Mutating a minibinder against an ESAT-6-like protein

The target was an ESAT-6-like protein from Nocardiaceae.

Target sequence: MNMSGEPLHVVPEEVTSVGRFAYEIAEQLRSGSTRLDGEVQGLSATWRGSAADSYRSGWDEMHHGAVQVWDALFQMAEKLGVTADTYRTQDSASASALGSLNI

Starting binder sequence: MKLEKLKKIKEEKKKFKKKIKKVIGKKFLAEVEDAVLDLIGPLLEAREILKEMKKEKDPDDVETAQKAKVKFPKWTAISKKTGKAVKKFLKS

Co-folded model of the target and the binder:
Amino acid sequence: MNMSGEPLHVVPEEVTSVGRFAYEIAEQLRSGSTRLDGEVQGLSATWRGSAADSYRSGWDEMHHGAVQVWDALFQMAEKLGVTADTYRTQDSASASALGSLNI
Amino acid sequence: MKLEKLKKIKEEKKKFKKKIKKVIGKKFLAEVEDAVLDLIGPLLEAREILKEMKKEKDPDDVETAQKAKVKFPKWTAISKKTGKAVKKFLKS
Repeated sequence: MNMSGEPLHVVPEEVTSVGRFAYEIAEQLRSGSTRLDGEVQGLSATWRGSAADSYRSGWDEMHHGAVQVWDALFQMAEKLGVTADTYRTQDSASASALGSLNI
Repeated sequence: MKLEKLKKIKEEKKKFKKKIKKVIGKKFLAEVEDAVLDLIGPLLEAREILKEMKKEKDPDDVETAQKAKVKFPKWTAISKKTGKAVKKFLKS
């Protein structure tokens, strides 16, 4: 017996779209910033001195702030119904737009 | 570095801002959006500086160090602003 199609709860697509947007921004920020952090840490083998120390110190502060931002965006996405599982099952046009930033 | 991608990000955020005004408060969404936009520029600048340092291989390039020093106060301020916005969002 088919009992399909009788949901009493409307899924708010606008809310899910915001959640996917937050998740995509968080993922791009995390991926790009983590890759850049690895490059910054590897740079210390070839770049030393007060200039390098100043750059590294400023980078560490900004990286810490970026971590806080993407963690908040992931939590926002989860509150809006978007997790890694639900994100993978959707076509992400917003991810394509941010992925070309190549941070 | 002169990428249309920042324009695309702004356009996408405008669309989503219109869609969610009724669901999520305007002020809260704007604060999160501002924190994200405030980070993108400095991250791109940091990446460009890193690219220049890889090319130079000069351990004490003064001009590159000055570029980094000019950006450090902005990076610190953005980190603190972002932390406040995150705390407001998580406070519920």

Every structure and every effect on binding described here was predicted by computer, and none was measured.

Round 1 made I9V and L44M in the starting design, the first parent. Binder I9 lay against target L101, while binder L44 only grazed target L101 and I103. The variant ranked about level with the parent, which was kept. Neither new side chain held a steady contact, suggesting that these touches near the target's C-terminus contributed little.

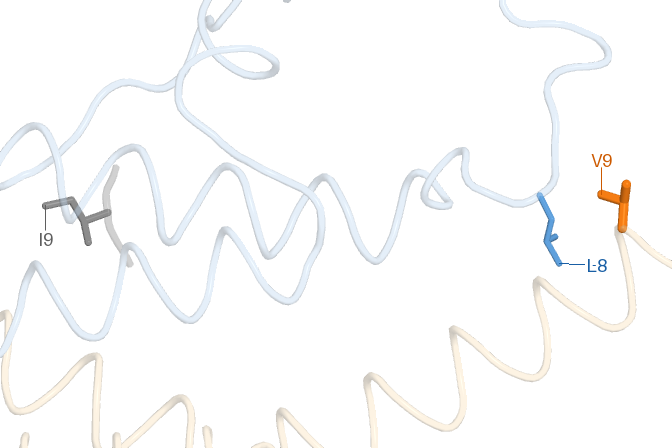
Binder I9V near target L8, with the old binder laid onto the new pose and, as in all close-ups, the old side chain gray, the new one orange and target residues blue. Dashes in these pictures mark polar contacts in a single prediction; the description keeps to bonds found in a majority of the models.

Round 2 combined L39G, R47N and P59V. Binder L39 rested on target A66 and V69, R47 met target L36 and hydrogen-bonded to the backbone of N102, and binder P59 made a backbone hydrogen bond to target W47. The design ranked worse and was dropped. It could not be placed reliably on the target. Glycine removes a hydrophobic side chain and destabilizes helices, asparagine lacks arginine's reach, and losing proline can loosen a loop, so any of them might have been responsible.

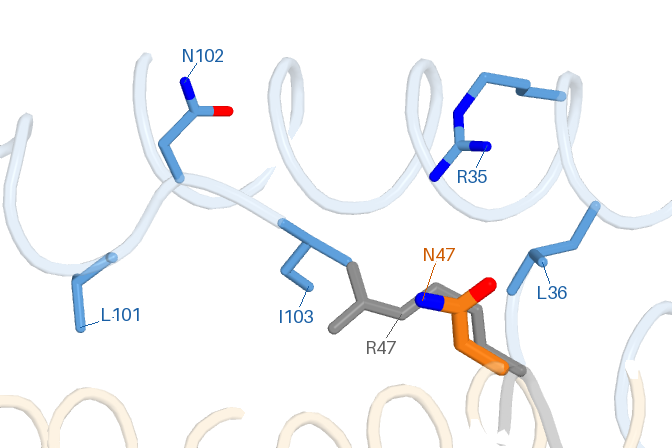
Binder R47N with target R35, L36, L101, N102 and I103.

Round 3 tried L29I, L50I and F89W. Binder L29 had no consistent partner, L50 sat among target L36, E39, V40 and L43, and binder F89 covered target Q75, M76 and K79. The ranking hardly moved, so the parent stayed. Binder I29 remained unengaged, I50 traded target L36 for Y55, and W89 retained only target M76. Both contact sites apparently tolerated a differently shaped hydrophobic residue.

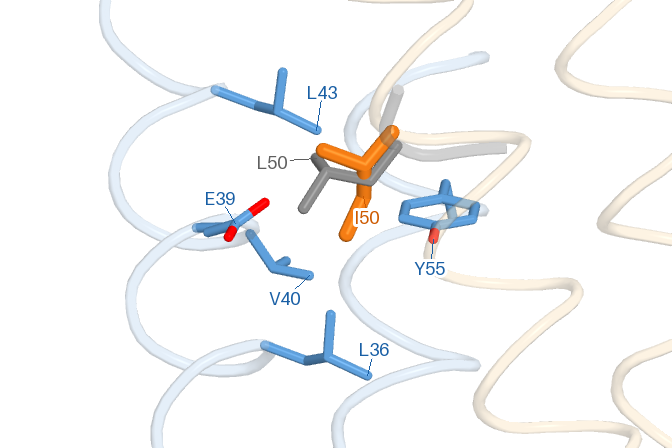
Binder L50I with target L36, E39, V40, L43 and Y55.

Round 4 brought I20V, I24D and A68R. In the parent, binder I20 touched target V18, I24 touched target L80, and A68 faced target Y55. This variant ranked worse and was set aside. Its binding arrangement was too uncertain to interpret. A charged aspartate beside leucine, or a long arginine where alanine had fitted, could plausibly have disrupted the interface, though neither was tested alone.

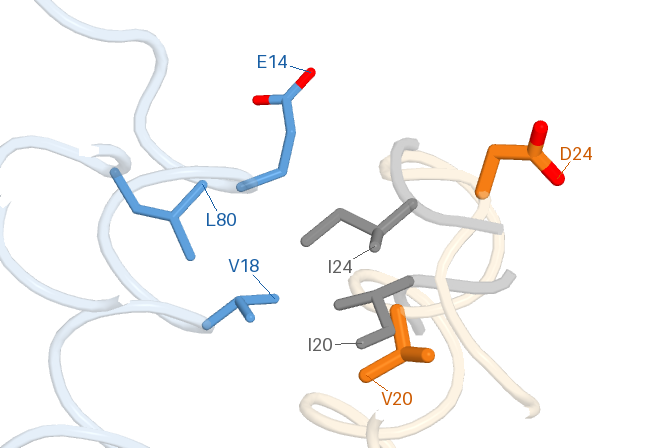
Binder I20V and I24D with target E14, V18 and L80.

The mutations in round 5 were K19M, L39M and F72Y. Binder K19 leaned on target E14, L39 on target A66 and V69, and F72 on target S54, Y55 and G58. There was no real change in rank, and the parent remained. Binder M19 touched target V18, and M39 kept the leucine's partners. Binder Y72 lost target G58 but hydrogen-bonded to the backbone of Y55. A new hydrogen bond need not help, since the groups involved must give up bonds to water.

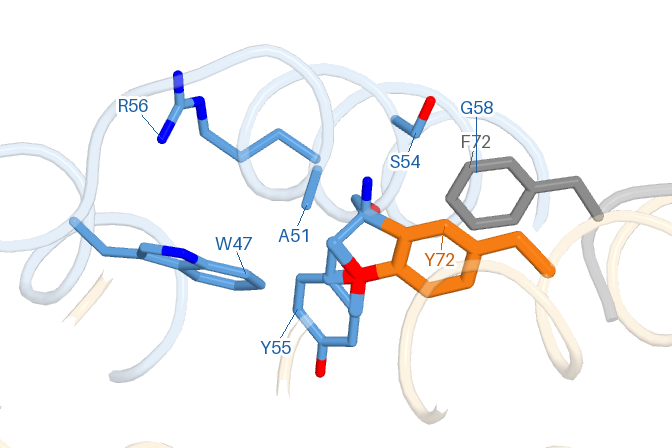
Binder F72Y with target W47, A51, S54, Y55, R56 and G58.

Round 6 made only T76I, in the binder's third helix, where the threonine touched target E61. The variant ranked better and became the parent. The isoleucine reached target M62 as well as E61, and the pose shifted, bringing binder L50 against target Y55, binder V86 against target L73, and binder L90 against target A72. Replacing threonine's hydroxyl with hydrocarbon probably suited the nonpolar methionine, and the reseating may have spread the benefit along the interface.

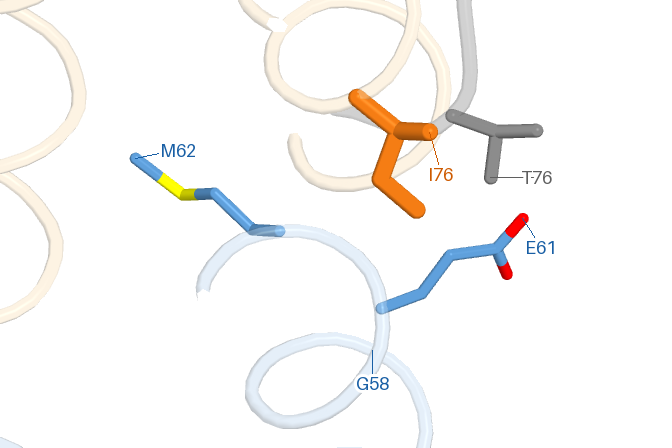
Binder T76I with target G58, E61 and M62.

Round 7 paired L50R with L90D. Binder L50 was surrounded by target L36, E39, V40, L43 and Y55. Binder L90 lay along target A72, Q75 and M76, with a backbone hydrogen bond to target K79. The pair ranked far worse and was discarded. No trustworthy complex emerged. Each mutation put a charge on a largely hydrophobic patch, where shedding water is costly, and nearby target E39 and K79 apparently could not compensate. The blame could not be divided between them.

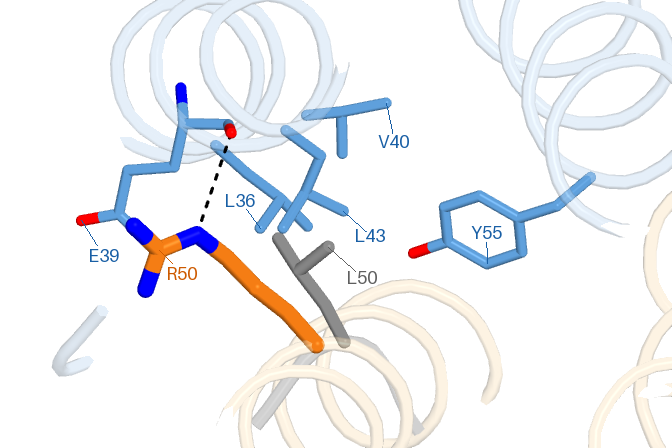
Binder L50R with target L36, E39, V40, L43 and Y55.

Round 8 introduced I40M, L50M and G83L. Binder I40 contacted target L101, L50 occupied the patch just described, and G83 scarcely reached target V69. The result ranked much like the parent and was not carried forward. Binder M40 kept its partner, M50 lost target L36 and V40, and binder L83 extended to target Q68 and V69. Gains and losses may have cancelled, or each may have been small.

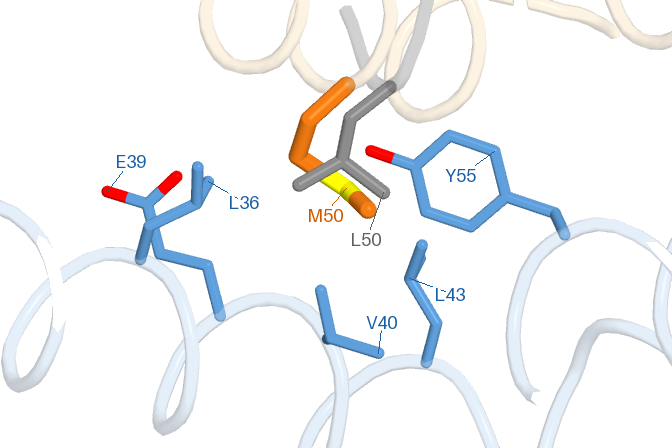
Binder L50M with target L36, E39, V40, L43 and Y55.

In round 9, K54M replaced a binder lysine that formed a salt bridge with target E39. It ranked worse, and the lysine stayed. The methionine merely brushed target L43, while binder I40 and A46 lost contact with target L101 and W59, respectively. Methionine has a similar length but no charge, so the lost pairing with glutamate was the likeliest cause in this parent.

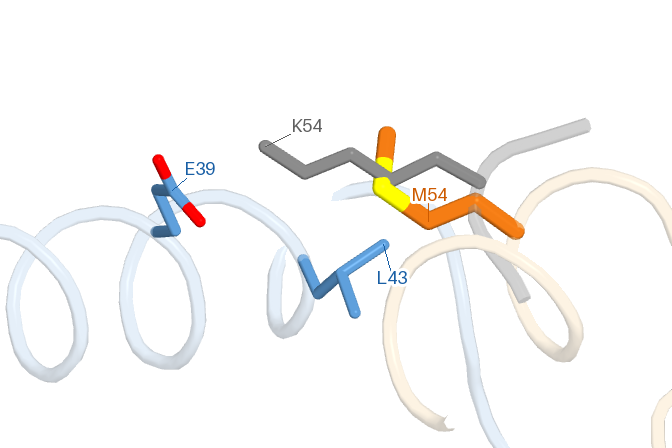
Binder K54M with target E39 and L43.

Round 10 reversed a charge with K8E, at a first-helix position that had no regular contact with the target. It ranked about the same and was not adopted. The glutamate found no partner either. Binder I40 and A46 lost the same contacts as in round 9, and P59 lost its hydrogen bond to target W47. That these could vanish harmlessly strengthened the case that the lysine itself had mattered in round 9.

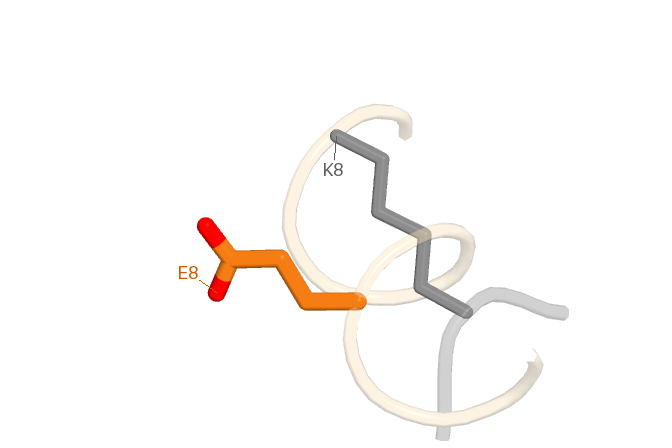
Binder K8E, with the old binder laid onto the new pose and no target residue close enough to draw.

Round 11 tested V23L and I49L. Binder V23 by then had no stable target contact, and I49 lay against target Y55. Together they ranked better, giving a new parent. Binder L23 stayed clear of the target and L49 still met target Y55, so their own contacts did not explain the gain. Nearby, binder L50, M53 and K54 picked up target W47, A51 and L43, respectively, while other contacts lapsed. Leucine favors helices more than the beta-branched valine and isoleucine do, which may have helped.

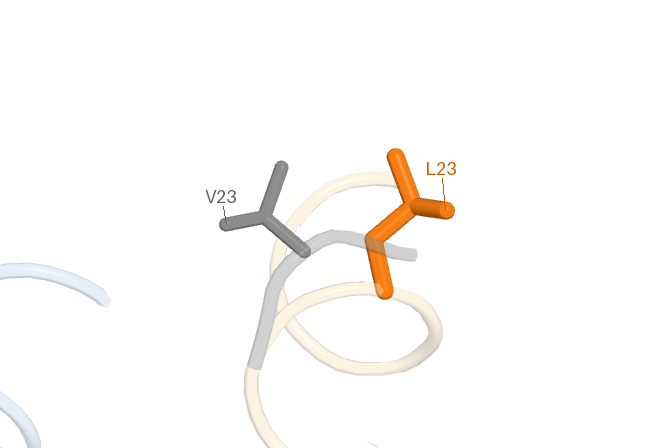
Binder V23L, with the old binder laid onto the new pose and no target residue close enough to draw.

Round 12 made E33L, P42K and L50M, all in the second helix. Binder E33 touched target F21, P42 skimmed target M62, and L50 now met only target W47 and Y55. The combination ranked better and took over as parent. Binder L33 and K42 kept the old contacts, while M50 added target L36, V40 and L43. Flexible methionine may have filled that pocket more fully, although it had brought no evident gain in round 8. Leucine beside an aromatic ring, or removing a proline from a helix, could equally have helped. Binder K54 gained target W47 and lost its salt bridge, so that bridge was not indispensable.

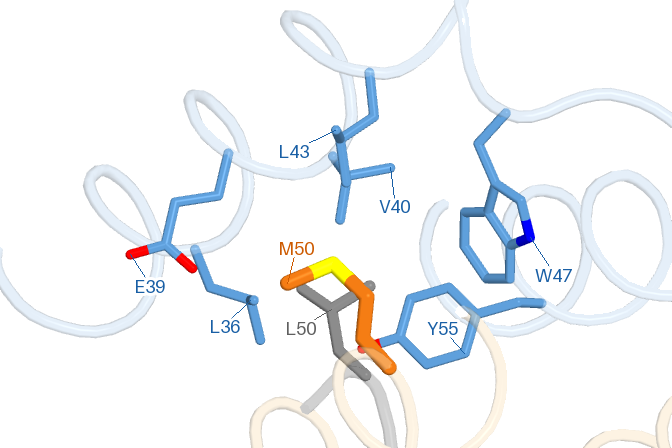
Binder L50M with target L36, E39, V40, L43, W47 and Y55.

Round 13 coupled the reversion M50L with K80F. Binder M50 spanned target L36, V40, L43, W47 and Y55, and binder K80 formed a salt bridge with target E61. The rank was essentially unchanged, and the parent was retained. Binder L50 drew back to target W47 and Y55, while binder F80 settled on target H64 and G65. Either the ring offset the losses, or methionine had not been the main source of the previous gain.

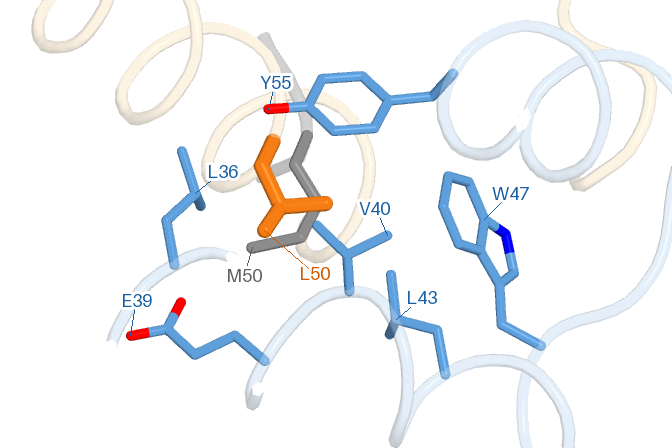
Binder M50L with target L36, E39, V40, L43, W47 and Y55.

Round 14 joined L39F to G83L. Binder L39 contacted target L29 and V69, which binder G83 only just reached. This design ranked better and became the parent. Binder F39 added target M62 and A66, and binder L83 rested on target Q68 and V69, although the salt bridge from binder K80 disappeared. Larger hydrophobic side chains probably filled space on either side of target V69, and replacing glycine may have steadied the third helix. Neither mutation was isolated.

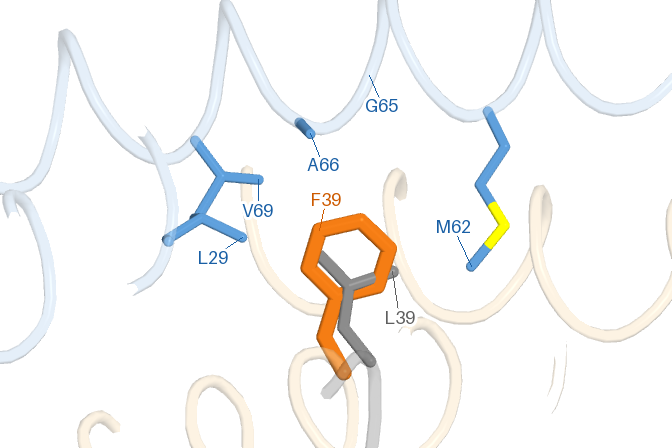
Binder L39F with target L29, M62, G65, A66 and V69.

Round 15 applied K19L, L43I and F72M. Binder K19 had no lasting contact, L43 pressed against target W59 and M62, and binder F72 stretched across target Y55, G58, W59 and M62. The variant ranked far worse and was rejected. Binder L19 touched target E14, I43 exchanged target M62 for I103, and binder M72 lost target W59. Binder R47 also came close to the like-charged target R35. Branching at binder position 43 and losing the flat ring at 72 probably spoiled the central fit, though their shares were unknown.

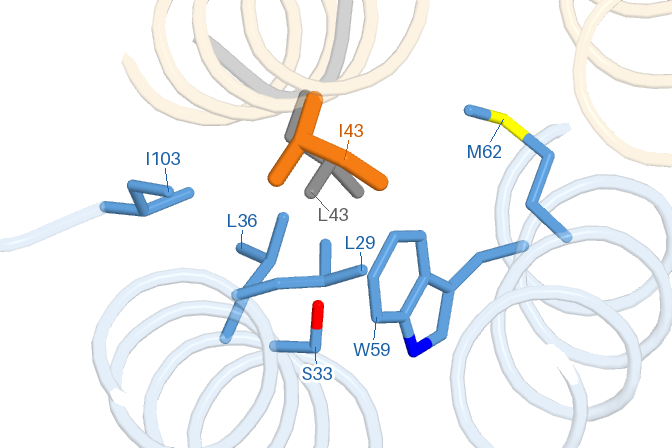
Binder L43I with target L29, S33, L36, W59, M62 and I103.

Round 16 tried the reversion F39L with K69R. Binder F39 touched target L29, M62, A66 and V69, and binder K69 touched target S54. The variant ranked alongside the parent, which stayed. Binder L39 gave up target M62 and A66, while binder R69 added a hydrogen bond to target S54. Unless the arginine compensated, phenylalanine was not essential, leaving open how much it had contributed in round 14.

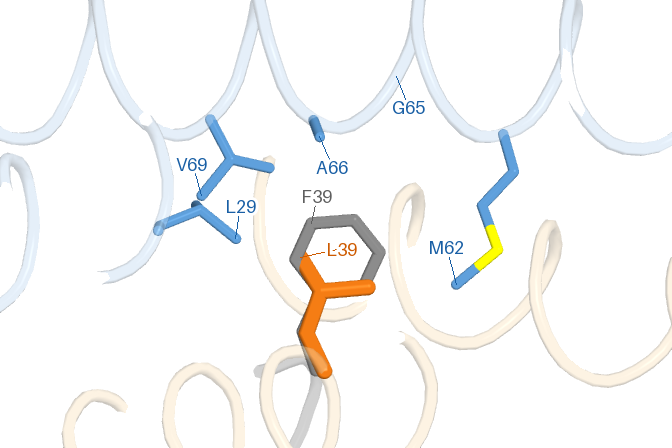
Binder F39L with target L29, M62, G65, A66 and V69.

The best design overall came from round 14 and carried V23L, E33L, L39F, P42K, I49L, L50M, T76I and G83L. It ranked far better than the start, with a confidently predicted interface.

Final binder sequence: MKLEKLKKIKEEKKKFKKKIKKLIGKKFLAEVLDAVLDFIGKLLEARELMKEMKKEKDPDDVETAQKAKVKFPKWIAISKKTLKAVKKFLKS

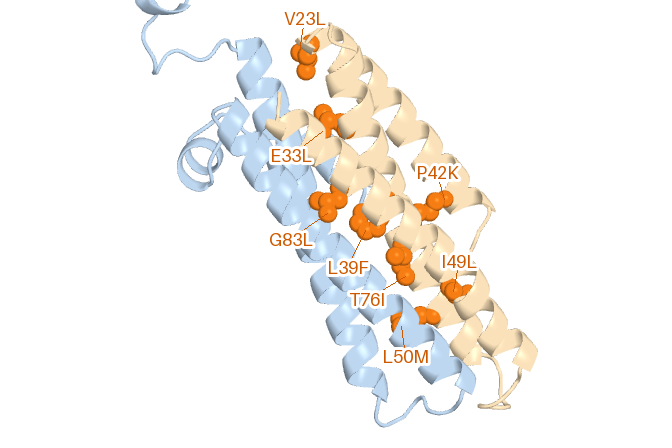
The whole final complex, with the target pale blue, the binder pale orange and side chains that differ from the start as orange spheres.

The predictions favored a long hydrophobic face built mainly from the binder's second and third helices. At its center, target Y55, G58, W59 and M62 were best served by leucine at binder position 43, an aromatic ring at 72 and isoleucine at 76, the only gain traced to a single mutation. The pocket formed by target L36, V40, L43, W47 and Y55 accepted methionine, leucine or isoleucine at binder position 50. Around target V69, a sizable hydrophobic residue at binder 39 with leucine at 83 was favored, and binder V86, F89 and L90 continued the face over target A72, M76 and L80. A positive charge near target E39 appeared useful, with binder R47 supplying the salt bridge in the final design.

The predictions argued against uncharged methionine at binder 54 and, with the caution that these came in combinations, against charges at binder 24, 50, 68 or 90, stripping down the side chains at 39 and 47, and reshaping 43 and 72 together.